The starting design is an antibody Fv that sits mainly across two helical stretches of its target, a response regulator receiver protein from Chitinophaga. All structures and binding outcomes here are computed, not measured.

Target: MIPVRAKKKLSICLVDEDRLTRSDLAHVLDNMDIYIPIVCSNFHELIAEYLCYTQKGPPNFIISEWYRDFADPDFLVIFSDSQLATIPIVILTDASRAKSVKPPPEMVIIGTLGKPINRKDLKEMLTDYIKHKKVGEYD

Starting design: VH: EVQLVQSGAEVKKPGASVKVSCKASGYDKGIYLDHWVRQAPGQGLEWIGGIVTRLRGTIYRRKFQGRVTMTADTSTSTVYMELSSLRSEDTAVYYCARFDKELPIYWGQGTLVTVSS VL: DVQVTQSPSSLSASVGDRVTITCRSSQSFLAGYGKNRLSWYLHKPGKAPQLLIYEVSFRFSGVPDRFSGSGSGTDFTLTISSLQPEDFATYYCMQIYRVRFTFGQGTKVEIK

Folding the sequences together gives this model.
Amino acid sequence: MIPVRAKKKLSICLVDEDRLTRSDLAHVLDNMDIYIPIVCSNFHELIAEYLCYTQKGPPNFIISEWYRDFADPDFLVIFSDSQLATIPIVILTDASRAKSVKPPPEMVIIGTLGKPINRKDLKEMLTDYIKHKKVGEYD
Amino acid sequence: EVQLVQSGAEVKKPGASVKVSCKASGYDKGIYLDHWVRQAPGQGLEWIGGIVTRLRGTIYRRKFQGRVTMTADTSTSTVYMELSSLRSEDTAVYYCARFDKELPIYWGQGTLVTVSS
Amino acid sequence: DVQVTQSPSSLSASVGDRVTITCRSSQSFLAGYGKNRLSWYLHKPGKAPQLLIYEVSFRFSGVPDRFSGSGSGTDFTLTISSLQPEDFATYYCMQIYRVRFTFGQGTKVEIK
């Protein structure tokens, strides 16, 4: 019997102040067999986690609410030098503000989703990105 | 290769505040996670919180939320921990520690804070 | 929050003795983070804490090989194979979870 090498799961970090949103996202992603290495209430904790554990590989995606420091030039300089700078980010915001989000050029923002989360829209967005980017050997 | 040098001992009255400094000497151009830990007489080590230098984001232990403020001055390579509304049980030696890469490997020499009437 | 319980609270030993200290975390850090971020520290009065063991079992640079760490799940052990005069100190396990530190209450190792 040849041992089956474990396939690398898609990995997504979650950042949102609201506990109900974190719980809803976690349930949807868990049902899709997605690995969730980090769930945080704010973005600076995510960065601190990667500063502490350089062996922790970057996630495939970040799902994050709009963090107030995304407009801060000092934050953006530091973010640009981090291993997270090339990672696609899906922004969560209320539906009325989704069209007005202006992403900073330092961040790879691939889309926005309104709250409350539409599970179908989330699945479609992730599936489309994976299909067009061919992000490795995911099943 | 980095040395952390803390400010000197402090004597304070209950209700006052104390601000302890921790200066990194040597090469200090990176982004670091600096922590504060204390030990009261006859007690064990107790984590207070941490700050991501240059980002200025802070992470506090819930017990200290509302009484502690950590700040950084990148021009002087100095981190500060301020504890307000002091009580006698805040008497302790306070340490700063720098979490570089994966390990908290640099420690300051400690600062004794005494809170007495 | 993570809770960490250490035992014993103190012990008396002689130079040359084998010393075992245990640490129990209130939860297991399985697949979610991939790593068990438990460390062991030595602390002497008037000195800064010194890192001995990180990630359960890895000795920090310069730490003598008489110090070893082991364990899995929620149960961890520090062993000093042959106690030396400089080893009389208080020992702490410390769990890192989401960049927060949780120390055990400490184990004081005293000369018999």
């Amino acid at each position: 019997m040849i041992p089956v090498r474990a396939k690398k799961k898609l990995s997504i970090c979650l950042v949102d102040e609201d506990r109900l949103t974190r719980s809803d996202l976690a349930h949807v992603l868990d049902n899709m067999d997605i690995y969730i290495p980090i769930v945080c209430s704010n973005f600076h904790e995510l960065i601190a986690e990667y500063l502490c554990y350089t062996q922790k590989g970057p996630p495939n995606f970040i799902i994050s609410e709009w963090y107030r420091d995304f407009a801060d030039p000092d934050f953006l300089v530091i973010f640009s030098d981090s291993q997270l700078a090339t990672i696609p980010i899906v922004i969560l915001t209320d539906a009325s503000r989704a069209k007005s989000v202006k992403p900073p050029p330092e961040m790879v923002i691939i889309g926005t989703l309104g709250k409350p989360i539409n599970r179908k829209d989330l699945k479609e967005m992730l599936t489309d990105y994976i299909k067009h980017k061919k992000v490795g050997e995911y099943d | 290769e980095v040395q952390l040098v803390q400010s000197g001992a402090e004597v304070k009255k209950p209700g006052a505040s104390v601000k302890v400094s921790c200066k990194a000497s040597g090469y200090d151009k990176g982004i670091y996670l600096d922590h504060w830990v204390r030990q009261a007489p006859g007690q064990g080590l107790e984590w207070i919180g941490g700050i991501v230098t240059r980002l200025r984001g802070t992470i506090y232990r819930r017990k200290f939320q509302g009484r502690v403020t950590m700040t950084a001055d990148t021009s002087t390579s100095t981190v500060y921990m301020e504890l307000s509304s002091l009580r006698s049980e805040d008497t302790a030696v306070y340490y700063c520690a720098r979490f570089d890469k994966e390990l908290p490997i640099y420690w300051g020499q400690g600062t004794l804070v005494t809170v007495s009437s | 929050d993570v809770q960490v319980t250490q035992s014993p609270s103190s012990l008396s030993a002689s130079v040359g003795d084998r010393v075992t200290i245990t640490c129990r975390s209130s939860q297991s850090f399985l697949a979610g983070y991939g790593k068990n971020r438990l460390s062991w520290y030595l602390h002497k009065p008037g000195k800064a804490p010194q890192l001995l063991i990180y990630e359960v079992s890895f000795r920090f640079s310069g730490v003598p090989d008489r110090f070893s760490g082991s364990g899995s799940g929620t149960d961890f052990t520090l062993t000093i194979s042959s106690l030396q005069p400089e080893d009389f100190a208080t020992y702490y396990c410390m769990q890192i979870y989401r960049v927060r530190f949780t120390f055990g209450q400490g184990t004081k190792v005293e000369i018999k």

Numbering is sequential along each chain. Binder residues are marked VH or VL, and unmarked residues belong to the target. VH Ile31, VH Arg54 and VH Leu55 gather around Ile78, while VH Phe99, VH Glu102 and VL Val99 meet Cys52. VL Arg100 forms a salt bridge with Glu45. Each step makes swaps in the reference, the best design so far, and is judged against it.

## Step 1

Problem: What does VH Ile59→Lys + VL Arg98→Tyr do?

Solution: Predicted binding is reduced. In the reference, VH Ile59 rests against Glu45 and VL Arg98 hydrogen-bonds to the Val39 backbone. The variant cannot be placed reliably, so either swap could be responsible.

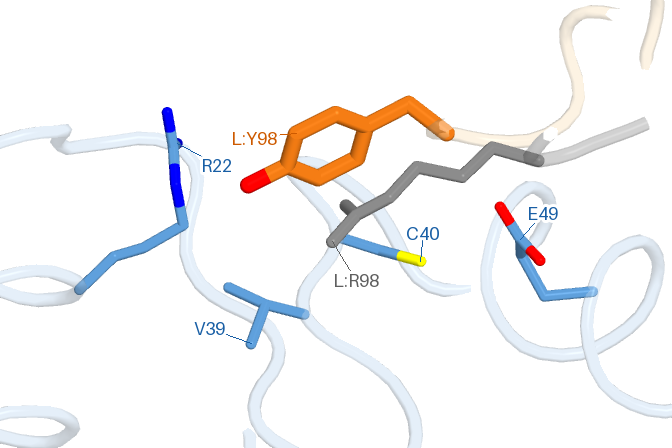
VL Arg98→Tyr is shown with the old side chain gray, the new one orange, and target Arg22, Val39, Cys40 and Glu49 blue. Throughout, dashed lines are the polar contacts of just the one model drawn; the text goes by what most predictions agree on, which may be fewer bonds.

## Step 2

Problem: How does VH Ile31→Trp + VL Ile96→Gln fare?

Solution: Computed binding falls sharply. VH Ile31 lies against Ile78, and VL Ile96 grazes Tyr53. A bulky indole or a newly polar side chain may fit poorly, but no dependable pose is available to check.

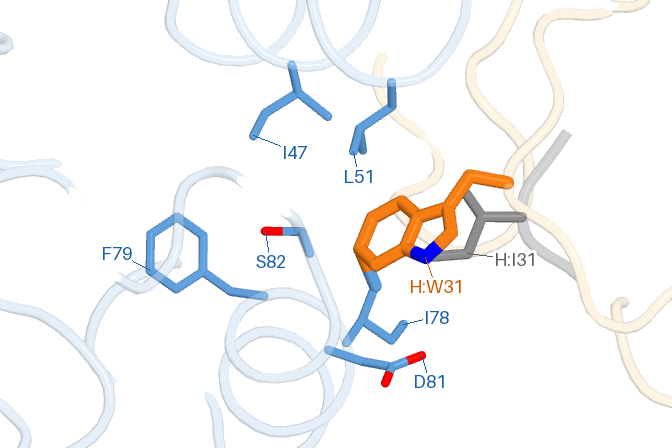
VH Ile31→Trp is shown near Ile47, Leu51, Ile78 and Phe79.

## Step 3

Problem: What follows from VH Leu33→Val + VH Arg56→Asn + VH Phe99→Ile?

Solution: The set is expected to hurt. VH Leu33 lightly touches Ala48 and Cys52, VH Arg56 brushes Asp72 and Asp74, and VH Phe99 leans on Cys52. Smaller replacements might leave gaps, though the variant's placement is uncertain.

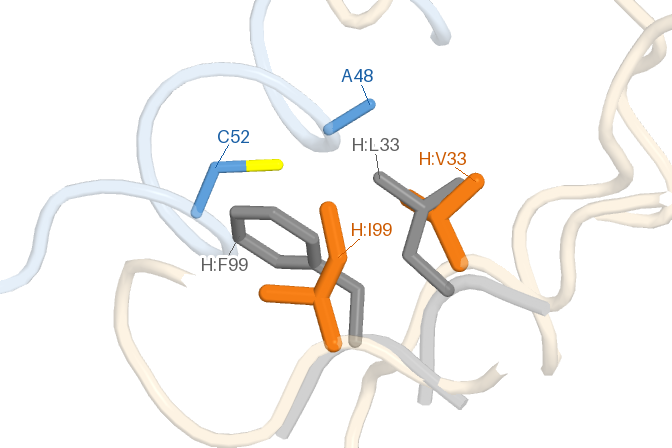
VH Leu33→Val + VH Phe99→Ile is laid onto the reference pose beside Ala48 and Cys52.

## Step 4

Problem: What is the effect of VH Ile31→Met + VL Arg100→Asn?

Solution: Predicted binding is about unchanged, and the reference stays. VH Met31 trades Ile78 for the similarly hydrophobic Ile47 and Leu51. Neutral VL Asn100 loses the Glu45 salt bridge, but VH Arg54 gains one with Asp81, so gains and losses may cancel.

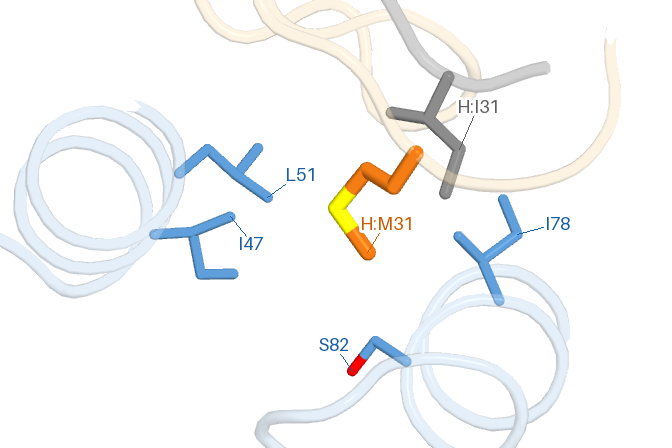
VH Ile31→Met appears with Ile47, Leu51, Ile78 and Ser82.

## Step 5

Problem: How does VH Gly57→Arg + VH Phe99→Tyr + VL Tyr33→Thr compare?

Solution: The predicted effect is strongly negative. VH Gly57 skims His44, VH Phe99 meets Cys52, and VL Tyr33 has faint contacts around Pro37. Without a trustworthy model of the new complex, the cause remains open.

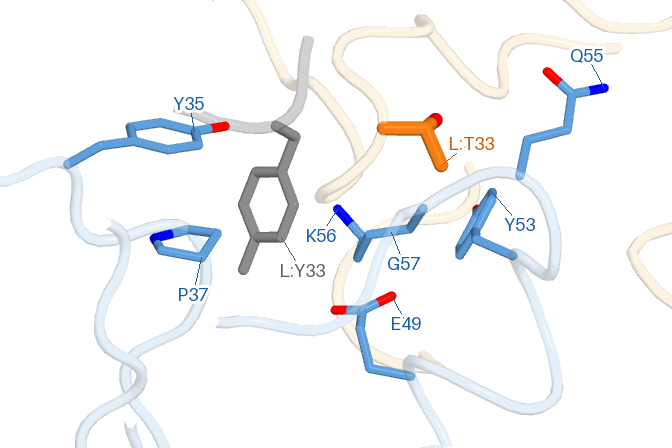
VL Tyr33→Thr is laid onto the reference pose near Tyr35, Pro37, Glu49 and Lys56.

## Step 6

Problem: What happens with VH Phe99→Asn + VH Glu102→Pro, both in CDR-H3?

Solution: Computed binding goes up, and this variant becomes the reference. VH Asn99 only brushes Leu51 and Cys52. VH Pro102 gives up the glutamate's hydrogen bonds to Thr54 and Gln55 and nestles against Cys52 and Thr54, while VL Glu55 gains a hydrogen bond to Thr54. Proline may steady the loop, but the two swaps' contributions cannot be separated.

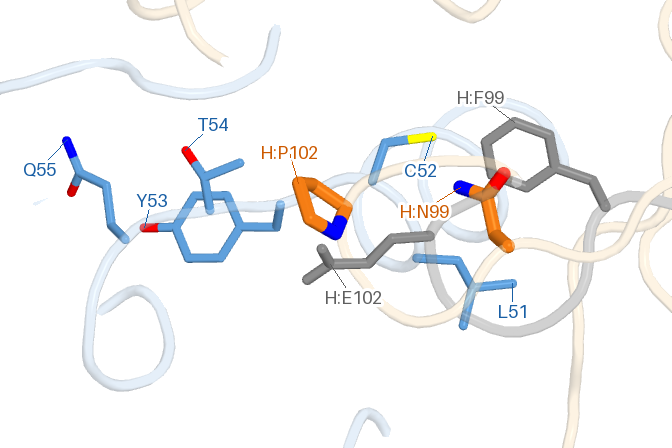
VH Phe99→Asn + VH Glu102→Pro is shown along the target from Leu51 to Gln55.

## Step 7

Problem: What does VH Tyr32→Thr + VL Gly34→Glu do?

Solution: The pair is predicted to impair binding. VH Thr32 keeps a light touch on Leu51, and VL Glu34 loses a faint one with Tyr35. The cost may lie elsewhere, as VH Ile31 leaves Ser82 and VH Val52 leaves the hydrophobic Ile47 and Leu51.

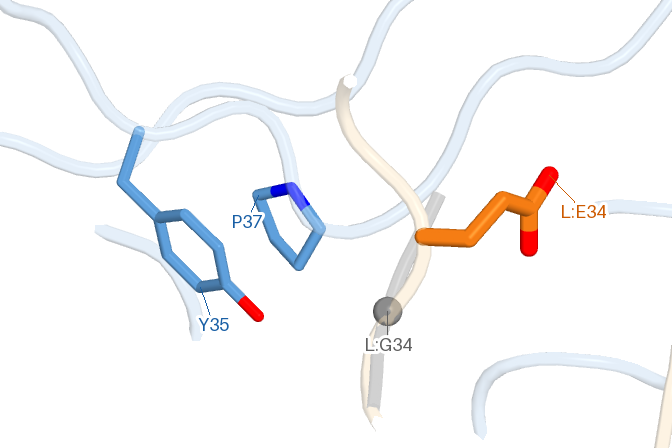
VL Gly34→Glu appears beside Tyr35 and Pro37.

## Step 8

Problem: How does VH Ile31→Leu + VH Thr58→Leu fare?

Solution: Computed binding holds roughly level, so neither swap is kept. VH Leu31 meets Ile78 and Ser82 just as its isomer does. The backbone hydrogen bond from VH Thr58 to His44 disappears, perhaps offset by new contacts such as a salt bridge from VH Arg54 to Asp81.

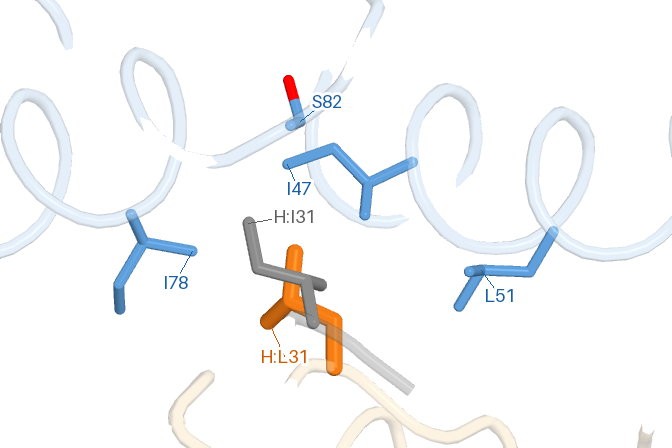
VH Ile31→Leu is shown among Ile47, Leu51, Ile78 and Ser82.

## Step 9

Problem: What results from VH Ile31→Leu + VL Arg37→Tyr?

Solution: Predicted binding is improved, and both swaps carry forward. VH Leu31 touches Leu51 instead of Ile78 and retains Ser82. VL Tyr37 exchanges the arginine's Glu49 salt bridge and Cys52 contacts for packing against Tyr53, which VL Ala31 and VL Arg98 now also engage. Since the leucine brings no net gain in step 8, the tyrosine is the likelier contributor, although it is not tested alone.

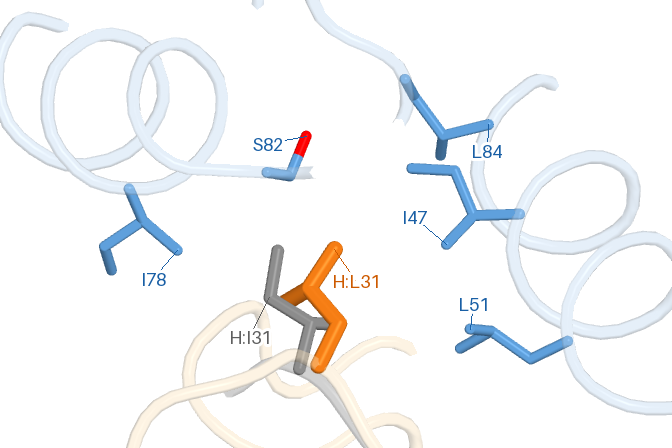
VH Ile31→Leu appears with Ile47, Leu51, Ile78, Ser82 and Leu84.

## Step 10

Problem: What is the effect of VL Gly32→Ala + VL Val99→Tyr?

Solution: The pair is expected to hurt badly. VL Ala32 presses on Ile38 and Tyr53, where glycine makes only glancing contacts. VL Tyr99 keeps the valine's partners Ala48 and Glu49 and adds a hydrogen bond to Glu45. Although VH Ile59 loses Glu45 and VL Ala31 loses Tyr53, the contacts do not explain so large a drop. Strain from the bigger side chains is one possibility.

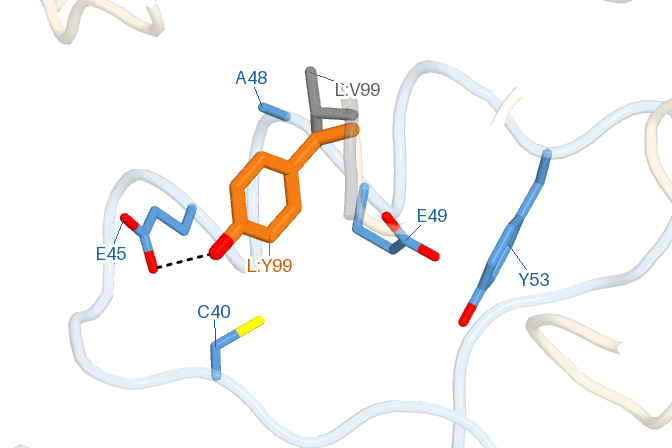
VL Val99→Tyr is shown near Glu45, Ala48 and Glu49.

## Step 11

Problem: What does VH Gly57→Ser, in CDR-H2, do?

Solution: The predicted effect is positive, and serine joins the reference. Like glycine, it only skims His44, but VH Leu55 now reaches that histidine while some packing elsewhere is lost. Serine may favor a useful loop shape, as its own contacts offer no explanation.

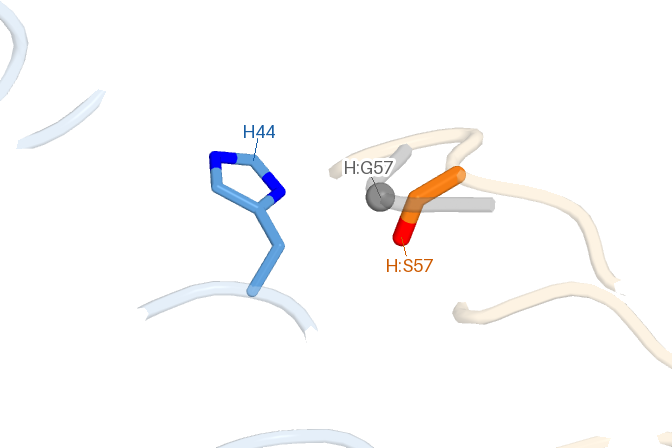
VH Gly57→Ser appears next to His44.

## Step 12

Problem: How does VH Leu31→Phe + VL Lys35→Ser + VL Phe58→Pro compare?

Solution: The set is predicted to improve binding and becomes the reference. The pose shifts, and VH Phe31 adds Ile47 and Phe79 to the leucine's Ile78 and Ser82, plausibly filling this hydrophobic patch more fully. VL Ser35 replaces faint contacts at Tyr35 and Gln55 with backbone and side-chain hydrogen bonds to Glu49. VL position 58 makes no lasting contact before or after. VH Gly30 also gains a hydrogen bond to Asp81, and VH Asn99 one to the Leu51 backbone. No single swap can take the credit.

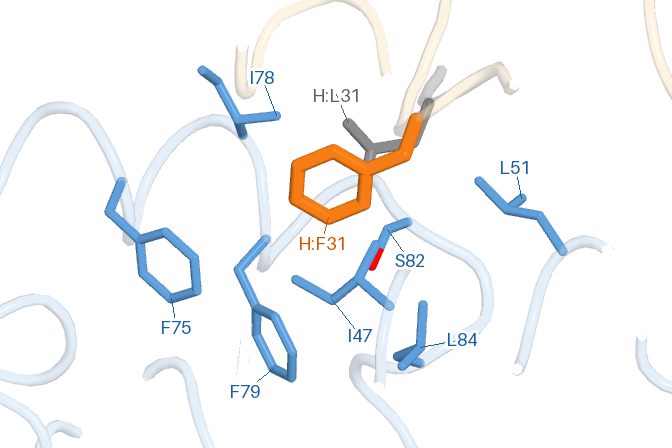
VH Leu31→Phe is shown among Ile47, Ile78, Phe79 and Ser82.

## Step 13

Problem: What happens with VH Leu55→Phe, in CDR-H2?

Solution: Predicted binding stays about the same, and leucine is retained. The ring keeps Ile47 and Phe75, leaves His44, and reaches Ile78, Phe79 and Ser82. Meanwhile VH Phe31 loses Ile47 and VH Gly30 loses its bond to Asp81, suggesting that the two rings compete for one patch.

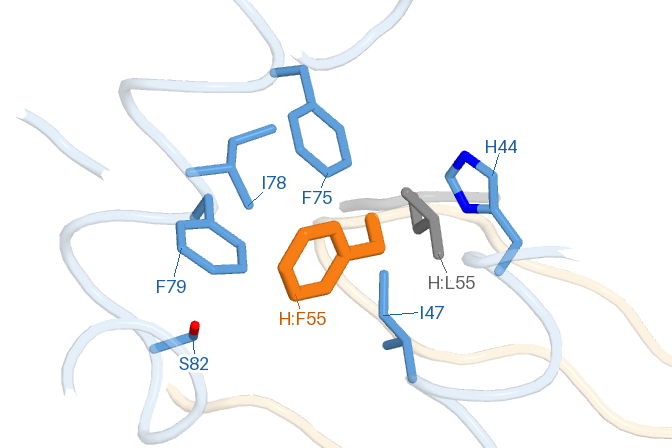
VH Leu55→Phe appears with His44, Ile47, Phe75, Ile78, Phe79 and Ser82.

## Step 14

Problem: What follows from VH Leu33→Val + VH Ile59→Val?

Solution: Computed binding drops steeply, and no reliable pose emerges. In the reference, VH Leu33 lies against Leu51 and VH Ile59 grazes Ala48. Valine may be too short at VH position 33, which would also fit step 3. However, VH Ile59 is likewise replaced in the unfavorable step 1, so either swap may matter.

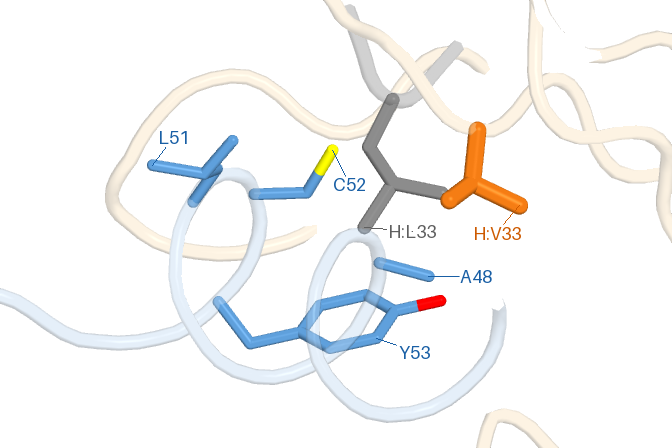
VH Leu33→Val is shown near Ala48, Leu51, Cys52 and Tyr53.

## What the predictions favor

The best design overall comes from step 12, with predicted binding far better than at the start. It carries VH Ile31→Phe + VH Gly57→Ser + VH Phe99→Asn + VH Glu102→Pro + VL Lys35→Ser + VL Arg37→Tyr + VL Phe58→Pro.

Final design: VH: EVQLVQSGAEVKKPGASVKVSCKASGYDKGFYLDHWVRQAPGQGLEWIGGIVTRLRSTIYRRKFQGRVTMTADTSTSTVYMELSSLRSEDTAVYYCARNDKPLPIYWGQGTLVTVSS VL: DVQVTQSPSSLSASVGDRVTITCRSSQSFLAGYGSNYLSWYLHKPGKAPQLLIYEVSPRFSGVPDRFSGSGSGTDFTLTISSLQPEDFATYYCMQIYRVRFTFGQGTKVEIK

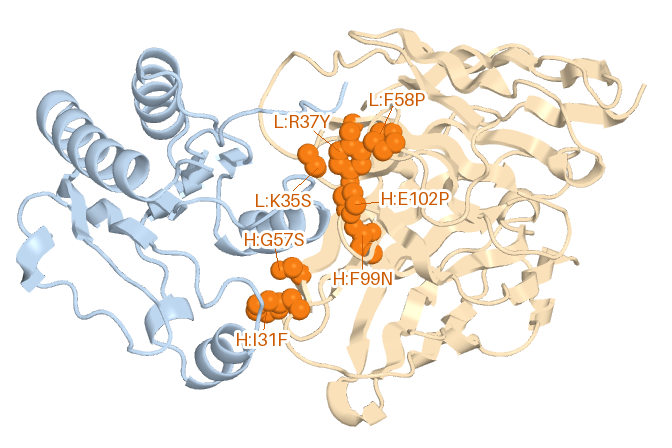
The final complex is shown with the target pale blue, the binder pale orange, and side chains that differ from the start as orange spheres.

In this confidently modelled interface, the predictions favor hydrophobic side chains over the target's helices. VH Phe31 and VH Leu55 share the patch formed by Ile47, Phe75, Ile78 and Phe79. VH Leu33, VH Val52, VH Pro102 and VL Val99 together cover Ala48, Leu51 and Cys52.

Around that core, they favor matched polar groups: VH Arg54 at Asp81, VL Ser35 and VL Arg98 at Glu49, and VL Glu55 at Thr54. VH Asn99 and VL Tyr37 bond to the target's backbone, while VL Tyr33 combines packing with a hydrogen bond to Asp30. The small VH Ser57 is the only change shown to raise predicted binding on its own.

The warnings all come from combined swaps, so they are tentative. The predictions disfavor shortening VH Leu33, replacing VH Ile59, and adding the bulk of tryptophan at VH position 31, arginine at VH position 57 or tyrosine at VL position 99. Extra contacts alone do not ensure better predicted binding, and this target appears to prefer side chains that fit without displacing their neighbors.